The target is a pentapeptide repeat-containing protein from an unclassified Okeania, possibly just one domain of it: MNKQEFLKYYMAGQRVFNGIVLRGVDLSGANLERIILNDVNLSNTNLVNANLESADFSYTDFTNANLSGANLDYTKWCGSNLTNANLTNASLTSIIFDGANLTGTNMTNADNLTGSMKDAVFYNTIMPDGSVFTDPHHAFLIEMWEWELKD

The starting binder is an 85-residue minibinder: SKELKERTQNHFKSYVRNRINGFSPEEREEILDKAMDIFEEEYKPFKAEREAGLKGEEFIDKLEDLLNIISAKADELIAEFEAAQ

Computed backbone of the complex, before any changes:
């Protein structure tokens, strides 16, 4: 499915596009609110200023994607890959990042980062305030400290 | 113990895997094999210290030192593969 077909089906009311490949596509400014993109390849996509409110991106590859300024409020990212994605200035209200890979993800100036991040991977992740979570071993070391205390 | 080594190795493997997604399957396998050689070499002195009684906060400090060393070496390894592309 190419970009033109994808947008055509979305505009016609289709919301579920599981397993499609849109690698490297320019979707900047697109309104894709409530879309369901599970198991999709969106690596290297341009989603600058897109409206993705309430979308479900579980198990989707966003490696190197540009989501700068996107509305990501109420989005689900369970098990997704956000390696080196650009989320600068994005809106992140009530997100679900459970099990997501946020390695190298840039969230500088992202708004209202709230929600669940259980088992998310934070390595070289730039947080909304500009601080960098540079210790890829932090969560593991806490786990091993707890393990050591039990022995 | 065997469990400590397995957990540490699995964590390091995940660290490497998360950084090599852009390589071919053959390159990923080669990078991982070389990274595991790095792990085995650097783990030896840490294992010896643990067996000699390294505990508590000092154990965690040394484990962190180990992880930082092997991660830096893995990053260099990955950069070498990137340059050969």
């Amino acid at each position: 499915m190419n970009k033109q077909e994808f947008l055509k089906y979305y505009m016609a009311g289709q919301r579920v596009f599981n397993g499609i490949v849109l690698r490297g596509v320019d979707l900047s400014g697109a309104n894709l609110e409530r879309i369901i993109l599970n198991d999709v390849n969106l690596s290297n996509t341009n989603l600058v200023n897109a409206n993705l409110e309430s979308a479900d991106f579980s198990y989707t590859d966003f490696t190197n994607a540009n989501l700068s300024g996107a509305n990501l409020d109420y989005t689900k990212w369970c098990g997704s890959n956000l390696t080196n994605a650009n989320l600068t200035n994005a809106s992140l209200t009530s997100i679900i990042f459970d099990g997501a890979n946020l390695t190298g993800t840039n969230m500088t100036n992202a708004d209202n980062l709230t929600g669940s991040m259980k088992d998310a991977v934070f390595y070289n992740t730039i947080m909304p305030d500009g601080s960098v979570f540079t210790d890829p071993h932090h969560a593991f070391l806490i786990e091993m400290w707890e393990w050591e205390l039990k022995d | 113990s065997k469990e400590l080594k397995e957990r540490t190795q699995n964590h390091f493997k995940s660290y490497v895997r998360n950084r090599i997604n852009g390589f071919s399957p053959e390159e990923r396998e080669e990078i991982l094999d070389k990274a595991m050689d790095i792990f085995e070499e650097e783990y030896k002195p840490f294992k010896a210290e643990r067996e000699a009684g390294l505990k508590g906060e000092e154990f965690i400090d040394k484990l962190e030192d180990l992880l930082n060393i092997i991660s830096a070496k893995a990053d260099e390894l990955i950069a070498e593969f990137e340059a050969a592309q």

The site centers on a helical stretch of the target, where F140, L141, M144, W145 and W147 offer a hydrophobic surface between H137 and E148. The binder lays its first and third helices against it and also reaches neighboring loops. All structures and outcomes here are computed, and none comes from an assay. Each variant is compared with the baseline, the best design up to that point.

Would changing L to V at position 4 make binding weaker or stronger? Probably neither; the prediction is roughly equal, and the baseline stays. In the binder's first helix, L4 rests on target W147. Valine keeps that contact and also meets M144, so a smaller hydrophobic side chain seems adequate here.

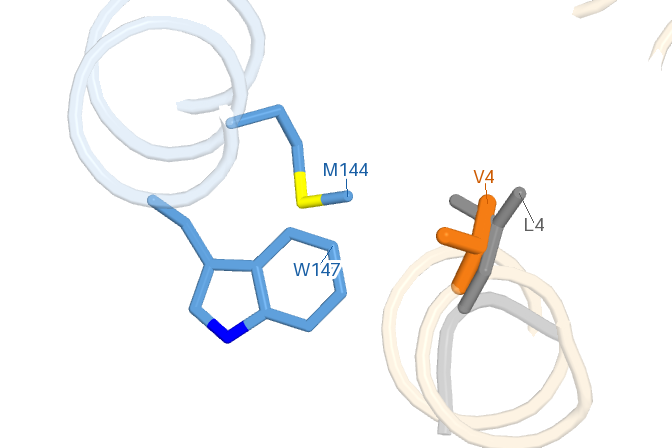
L to V at position 4 beside target M144 and W147, with the old side chain gray, the new one orange and target residues blue. Each close-up shows one of several predicted models, with close polar atoms joined by dashes; only those that persist from model to model count as bonds in the text.

Is S to Y at position 1, with R to T at 19 and S to Y at 71, an upgrade? No, it is a predicted downgrade, with no reliable placement on the target. Binder S1 has no steady contact, R19 lies against target Y123, and S71 hydrogen bonds to target H137. Tyrosine may be too bulky to replace S71, but the three effects cannot be separated.

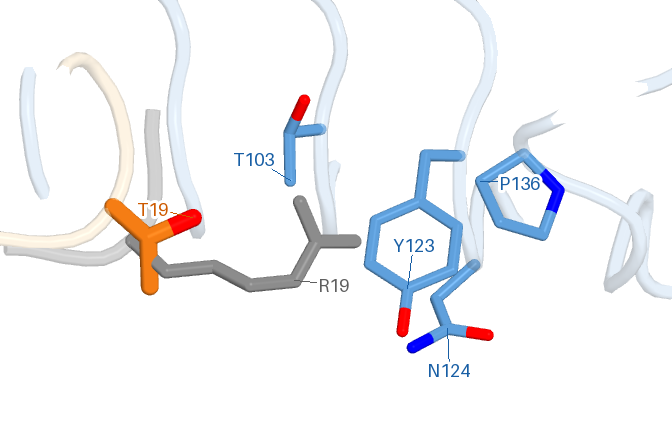
R to T at position 19, laid onto the earlier pose near target Y123 and P136.

What is the impact of R to F at position 7, N to S at 18 and N to E at 21? Strongly positive, most likely, and this becomes the baseline. Binder F7 gives up arginine's salt bridge to target E143, keeps W147 and adds F140 and M144, a natural setting for an aromatic ring.

Binder S18 still hydrogen bonds to target N101, now through backbone, and sits against N101 and V121. In the following loop, E21 bonds to target N81, where asparagine had no steady partner. The unchanged binder S14 also gains a bond to the backbone of target D119. No single change can claim the gain.

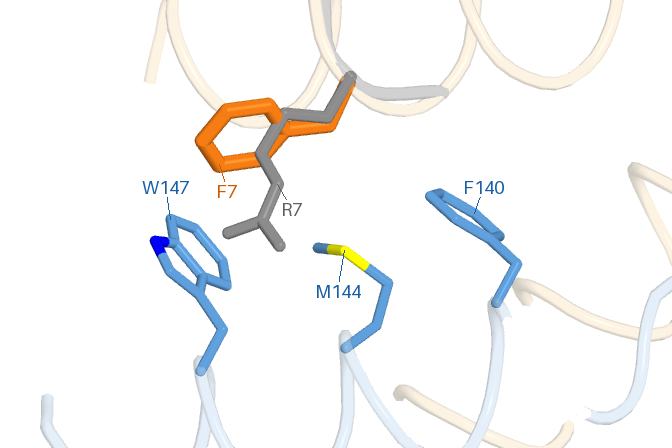
R to F at position 7 among target F140, M144 and W147.

Is E to K at position 21 going to bind worse? Yes, worse in the prediction. Lysine loses the bond to target N81, while binder S14 leaves D119 and S18 no longer rests on N101. The binder's acidic D61 and E64 end up near the acidic target D119. Glutamate may therefore help hold the wider interface in position.

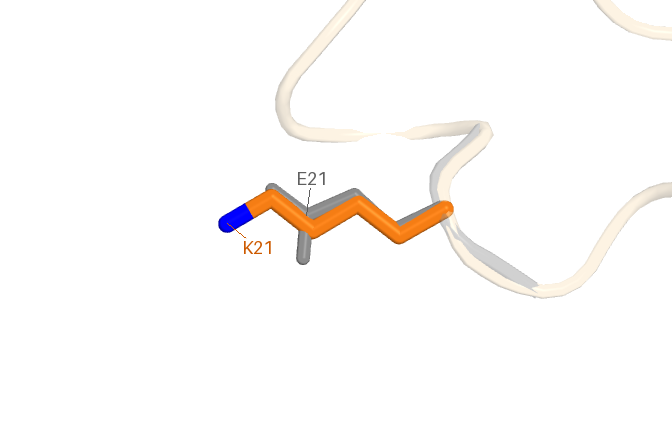
E to K at position 21, with no target residue close enough to be drawn.

Would skipping L to I at position 63 mean missing a better binder? No, predicted binding declines. This third-helix leucine fits against target L141 and M144, and isoleucine trades L141 for F140. Binder F7 also loses F140, and L67 loses L141. Moving the side chain's branch closer to the backbone apparently disturbs a shared hydrophobic fit.

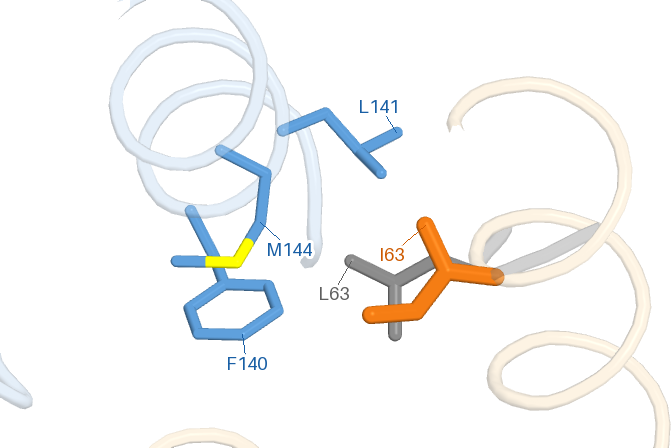
L to I at position 63 beside target F140, L141 and M144.

Would a variant with Y to H at position 15, R to Y at 19 and E to R at 64 beat the baseline? Probably not; it is predicted to fall far short and finds no dependable pose. In the baseline, Y15 covers target P136 and H137, R19 grazes Y123, and E64 touches L141 near the like-charged D135. Removing that repulsion looks helpful, yet any benefit is lost in this combination.

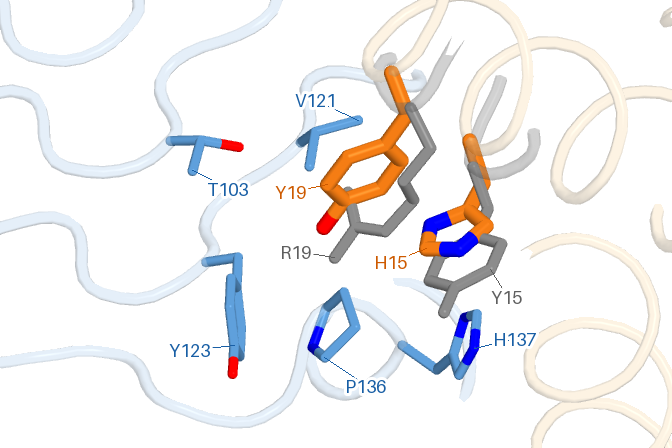
Y to H at position 15 and R to Y at 19, near target Y123, P136 and H137.

Would Y to F at position 15, I to L at 60 and N to D at 68 weaken binding or strengthen it? Probably neither; the modelled result is about even, so the baseline holds. Binder F15 keeps target P136 and H137, suggesting the hydroxyl is dispensable. L60 keeps target W145 and exchanges M144 for L141, while position 68 only brushes H137 either way.

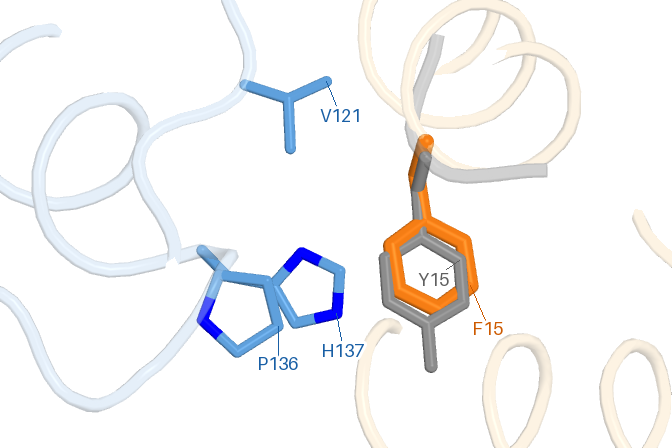
Y to F at position 15 near target V121, P136 and H137.

Is S to A at position 14, with R to H at 19, an upgrade? No, it is expected to be a downgrade. Alanine still touches target D119 but has no hydroxyl to bond with its backbone. Histidine loses only a faint contact with target Y123. The missing hydrogen bond is the likelier cause, though it is not tested alone.

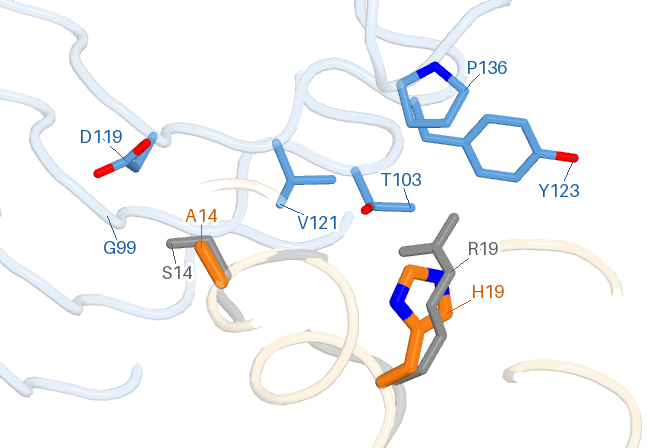
S to A at position 14 and R to H at 19, near target D119, V121 and Y123.

How do F to K at position 7, H to E at 11 and I to E at 60 affect binding? Very negatively, the prediction says, leaving no credible docking. Binder F7 and I60 cover target F140, M144, W145 and W147 between them, while H11 bonds to H137 and leans on F140. Putting three charges against this largely nonpolar surface probably costs too much in lost packing and displaced water.

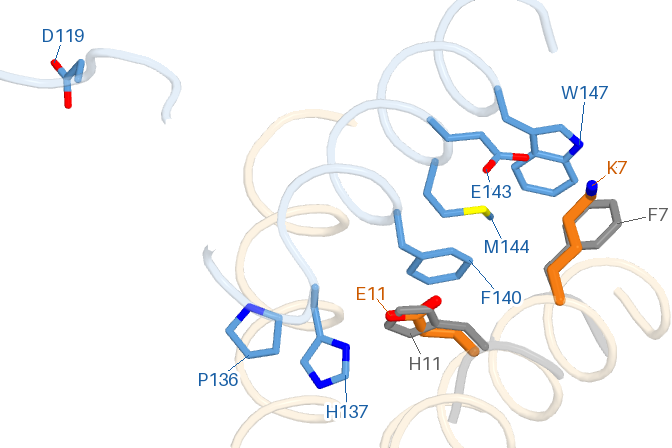
F to K at position 7 and H to E at 11, near target H137, F140, M144 and W147.

Is S to H at position 71 going to bind worse? Yes, far worse by prediction, and the binder's placement becomes uncertain. This third-helix serine hydrogen bonds to target H137. Histidine can form such bonds too, so size is the likelier problem, which also fits the earlier variant with tyrosine here.

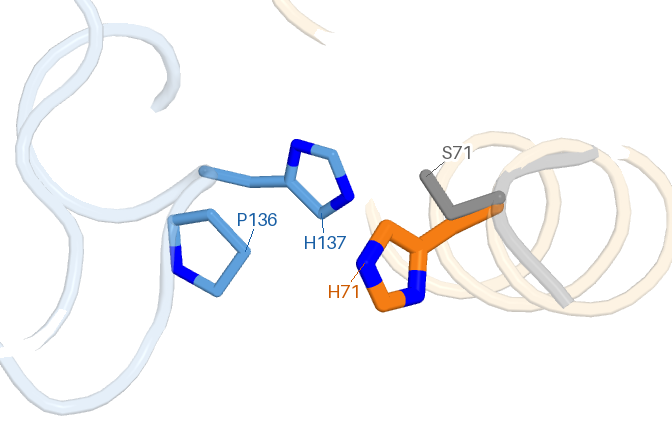
S to H at position 71, laid onto the earlier pose beside target P136 and H137.

Would passing over L to Y at position 4, with F to Y at 59, forfeit a better binder? No, predicted binding is about the same, and neither change is kept. Binder Y4 retains target W147 and adds M144, as valine did. Y59 rests on target E148 just as phenylalanine does, with no new bond from its hydroxyl.

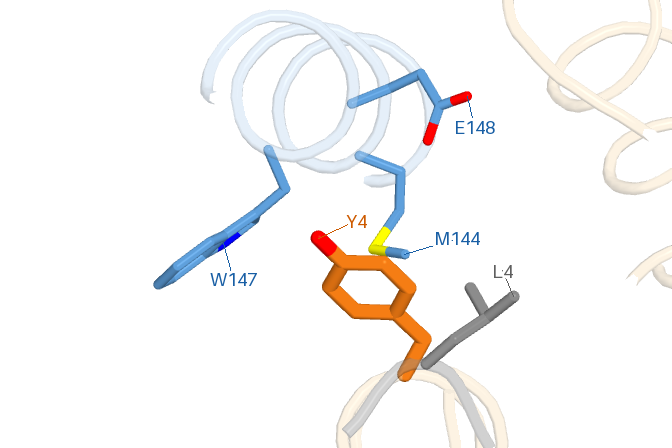
L to Y at position 4 near target M144, W147 and E148.

Would Y to V at position 15 beat the baseline? Most likely, yes, and it becomes the new baseline. Both side chains sit against target P136 and H137, so the contacts do not explain the predicted gain. A compact hydrophobic group may simply fit more easily than a ring.

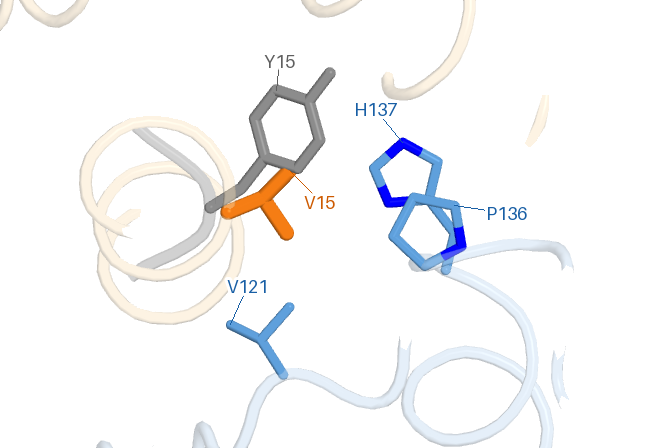
Y to V at position 15 beside target V121, P136 and H137.

Would N to K at position 10, with E to N at 21, bind more weakly or more strongly? Much more weakly, most likely. Binder K10 settles against target D119, which asparagine only skims. However, E21 bonds to both target N81 and N101 in this baseline, and the shorter N21 hardly reaches either. Binder S18 also slips off N101. Lost reach is a plausible cause, though lysine may contribute.

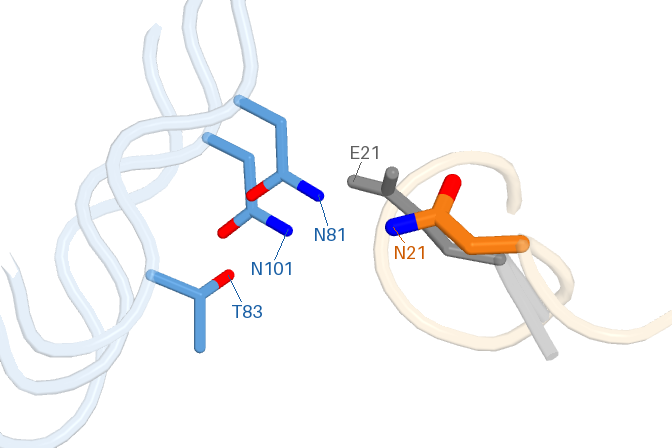
E to N at position 21 near target N81, T83 and N101.

Is P to E at position 25, with E to Y at 64, an upgrade? Yes, a large predicted upgrade, and both changes enter the baseline. Binder E64 touches target L141 but puts a negative charge near D135. Tyrosine removes that repulsion, hydrogen bonds to D135 and H138, and lies against both of them, H137 and L141. Position 25, in the second helix, has no steady contact before or after, so the contacts point to tyrosine, although the two changes arrive together.

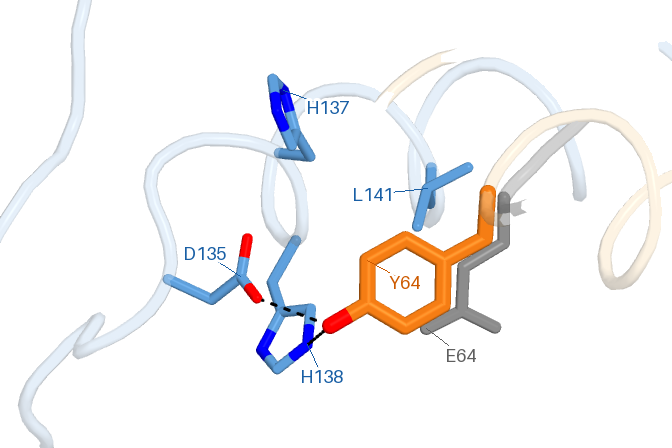
E to Y at position 64 among target D135, H137, H138 and L141.

What effect do E to Q at position 21 and Y to S at 64 have? A negative one, most likely. Glutamine has glutamate's length and preserves the bonds to target N81 and N101. Serine keeps only target L141, losing both hydrogen bonds and the ring's broad contact. That suggests a hydroxyl at 64 needs the ring to carry it to its partners.

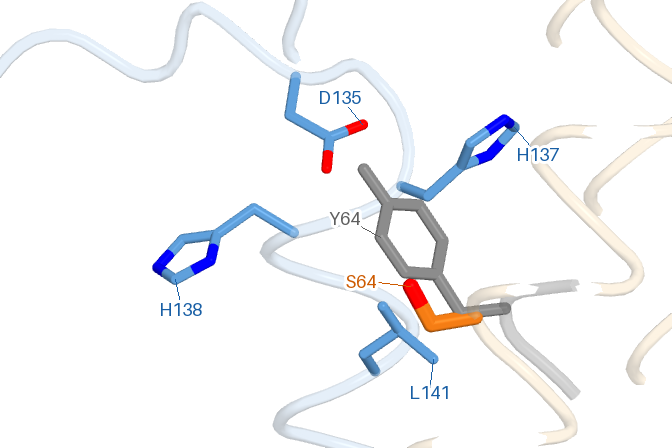
Y to S at position 64 near target D135, H137, H138 and L141.

Is E to L at position 21 going to bind worse? Yes, it is computed to be worse. Leucine cannot hydrogen bond through its side chain and makes only glancing contact with target N81 and N101. These amides seem to call for a polar partner of the right length.

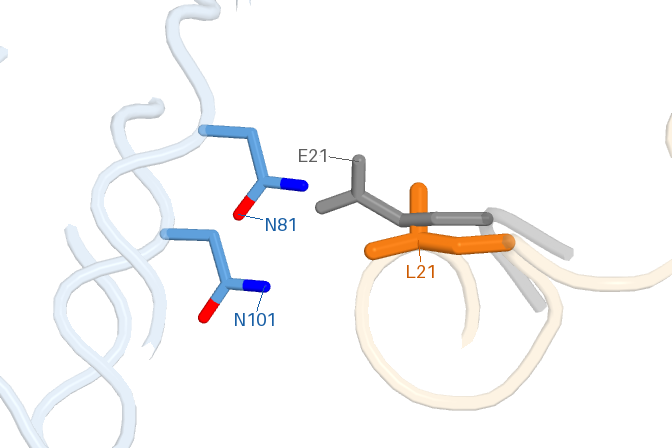
E to L at position 21 near target N81 and N101.

Would leaving out S to V at position 14, with F to Y at 59, overlook a better binder? No, predicted binding falls steeply, and no trustworthy pose emerges. Binder F59 lies on target E148, where tyrosine was tolerated in an earlier pair. Suspicion therefore falls on valine, which adds bulk and cannot make serine's bond to the backbone of target D119.

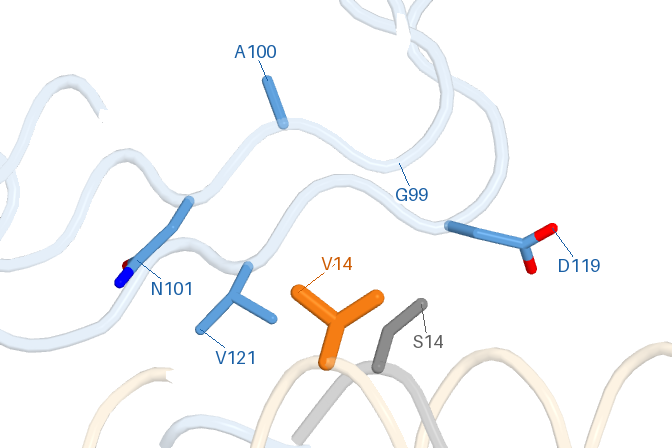
S to V at position 14 near target G99, N101, D119 and V121.

Would H to Y at position 11, L to A at 63 and Y to F at 64 together beat the baseline? Probably not; they are predicted to fall well below it, with no convincing arrangement on the target. Tyrosine replaces the histidine bonded to target H137, alanine shortens the side chain against L141 and M144, and phenylalanine lacks the hydroxyl for D135 and H138. Any of these could matter.

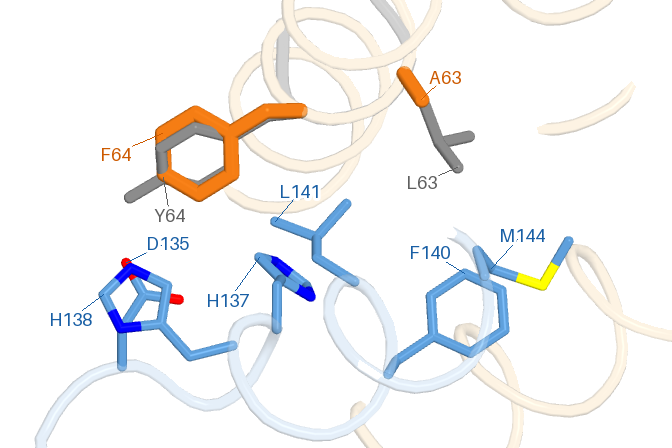
Y to F at position 64 and L to A at 63, laid onto the earlier pose near target D135, H138, L141 and M144.

Would Y to K at position 64 make binding weaker or stronger? Weaker, most likely. Although lysine's charge complements target D135, it forms no salt bridge in the model and keeps only L141. This lone change suggests that tyrosine's packing and hydrogen bonds matter beyond the removal of a negative charge.

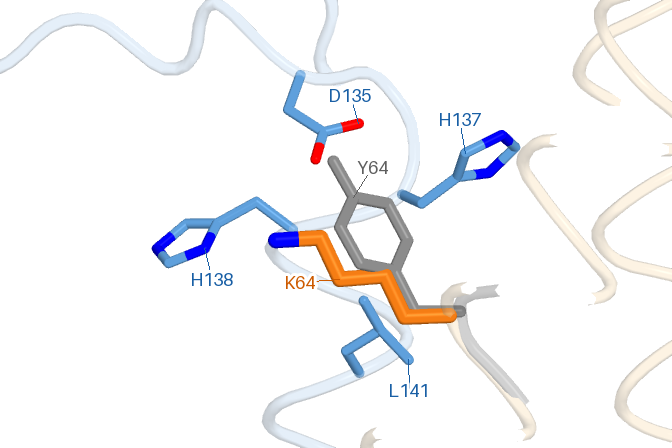
Y to K at position 64 near target D135, H137, H138 and L141.

The best design carries F7, V15, S18, E21, E25 and Y64, and is predicted to bind far better than the start, with a confidently modelled interface: SKELKEFTQNHFKSVVRSRIEGFSEEEREEILDKAMDIFEEEYKPFKAEREAGLKGEEFIDKLYDLLNIISAKADELIAEFEAAQ

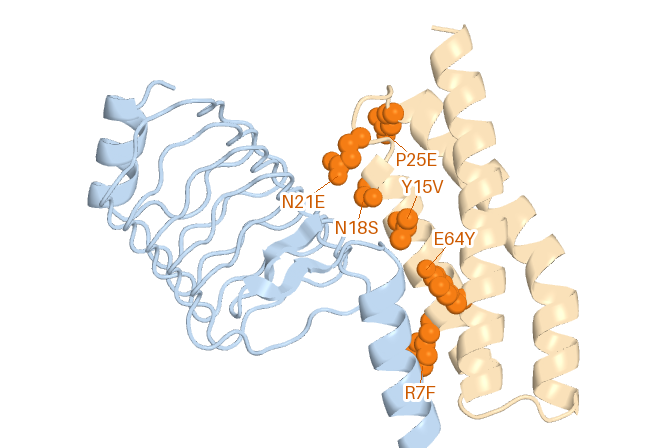
The whole final complex, with the target pale blue, the binder pale orange and side chains that differ from the start as orange spheres.

What does this target want from a binder? The predictions favor hydrophobic cover for target F140, L141, M144, W145 and W147, supplied by binder F7, I60, L63 and L67. Leucine is preferred to isoleucine at 63, while position 4 accepts several sizes. Target P136 and H137 suit a compact valine at binder position 15.

Around that patch, the predictions favor well-placed hydrogen bonds: binder Y64 to target D135 and H138, binder H11 and S71 to target H137, binder S14 to the backbone of target D119, and binder E21 to target N81 and N101. Binder S18 rests on target N101 and V121, while binder R50, G56 and F59 hold target E148. They argue against charges on the hydrophobic patch, rings at 71, losing the hydroxyl at 14 or the tyrosine at 64, and short, nonpolar or positive side chains at 21.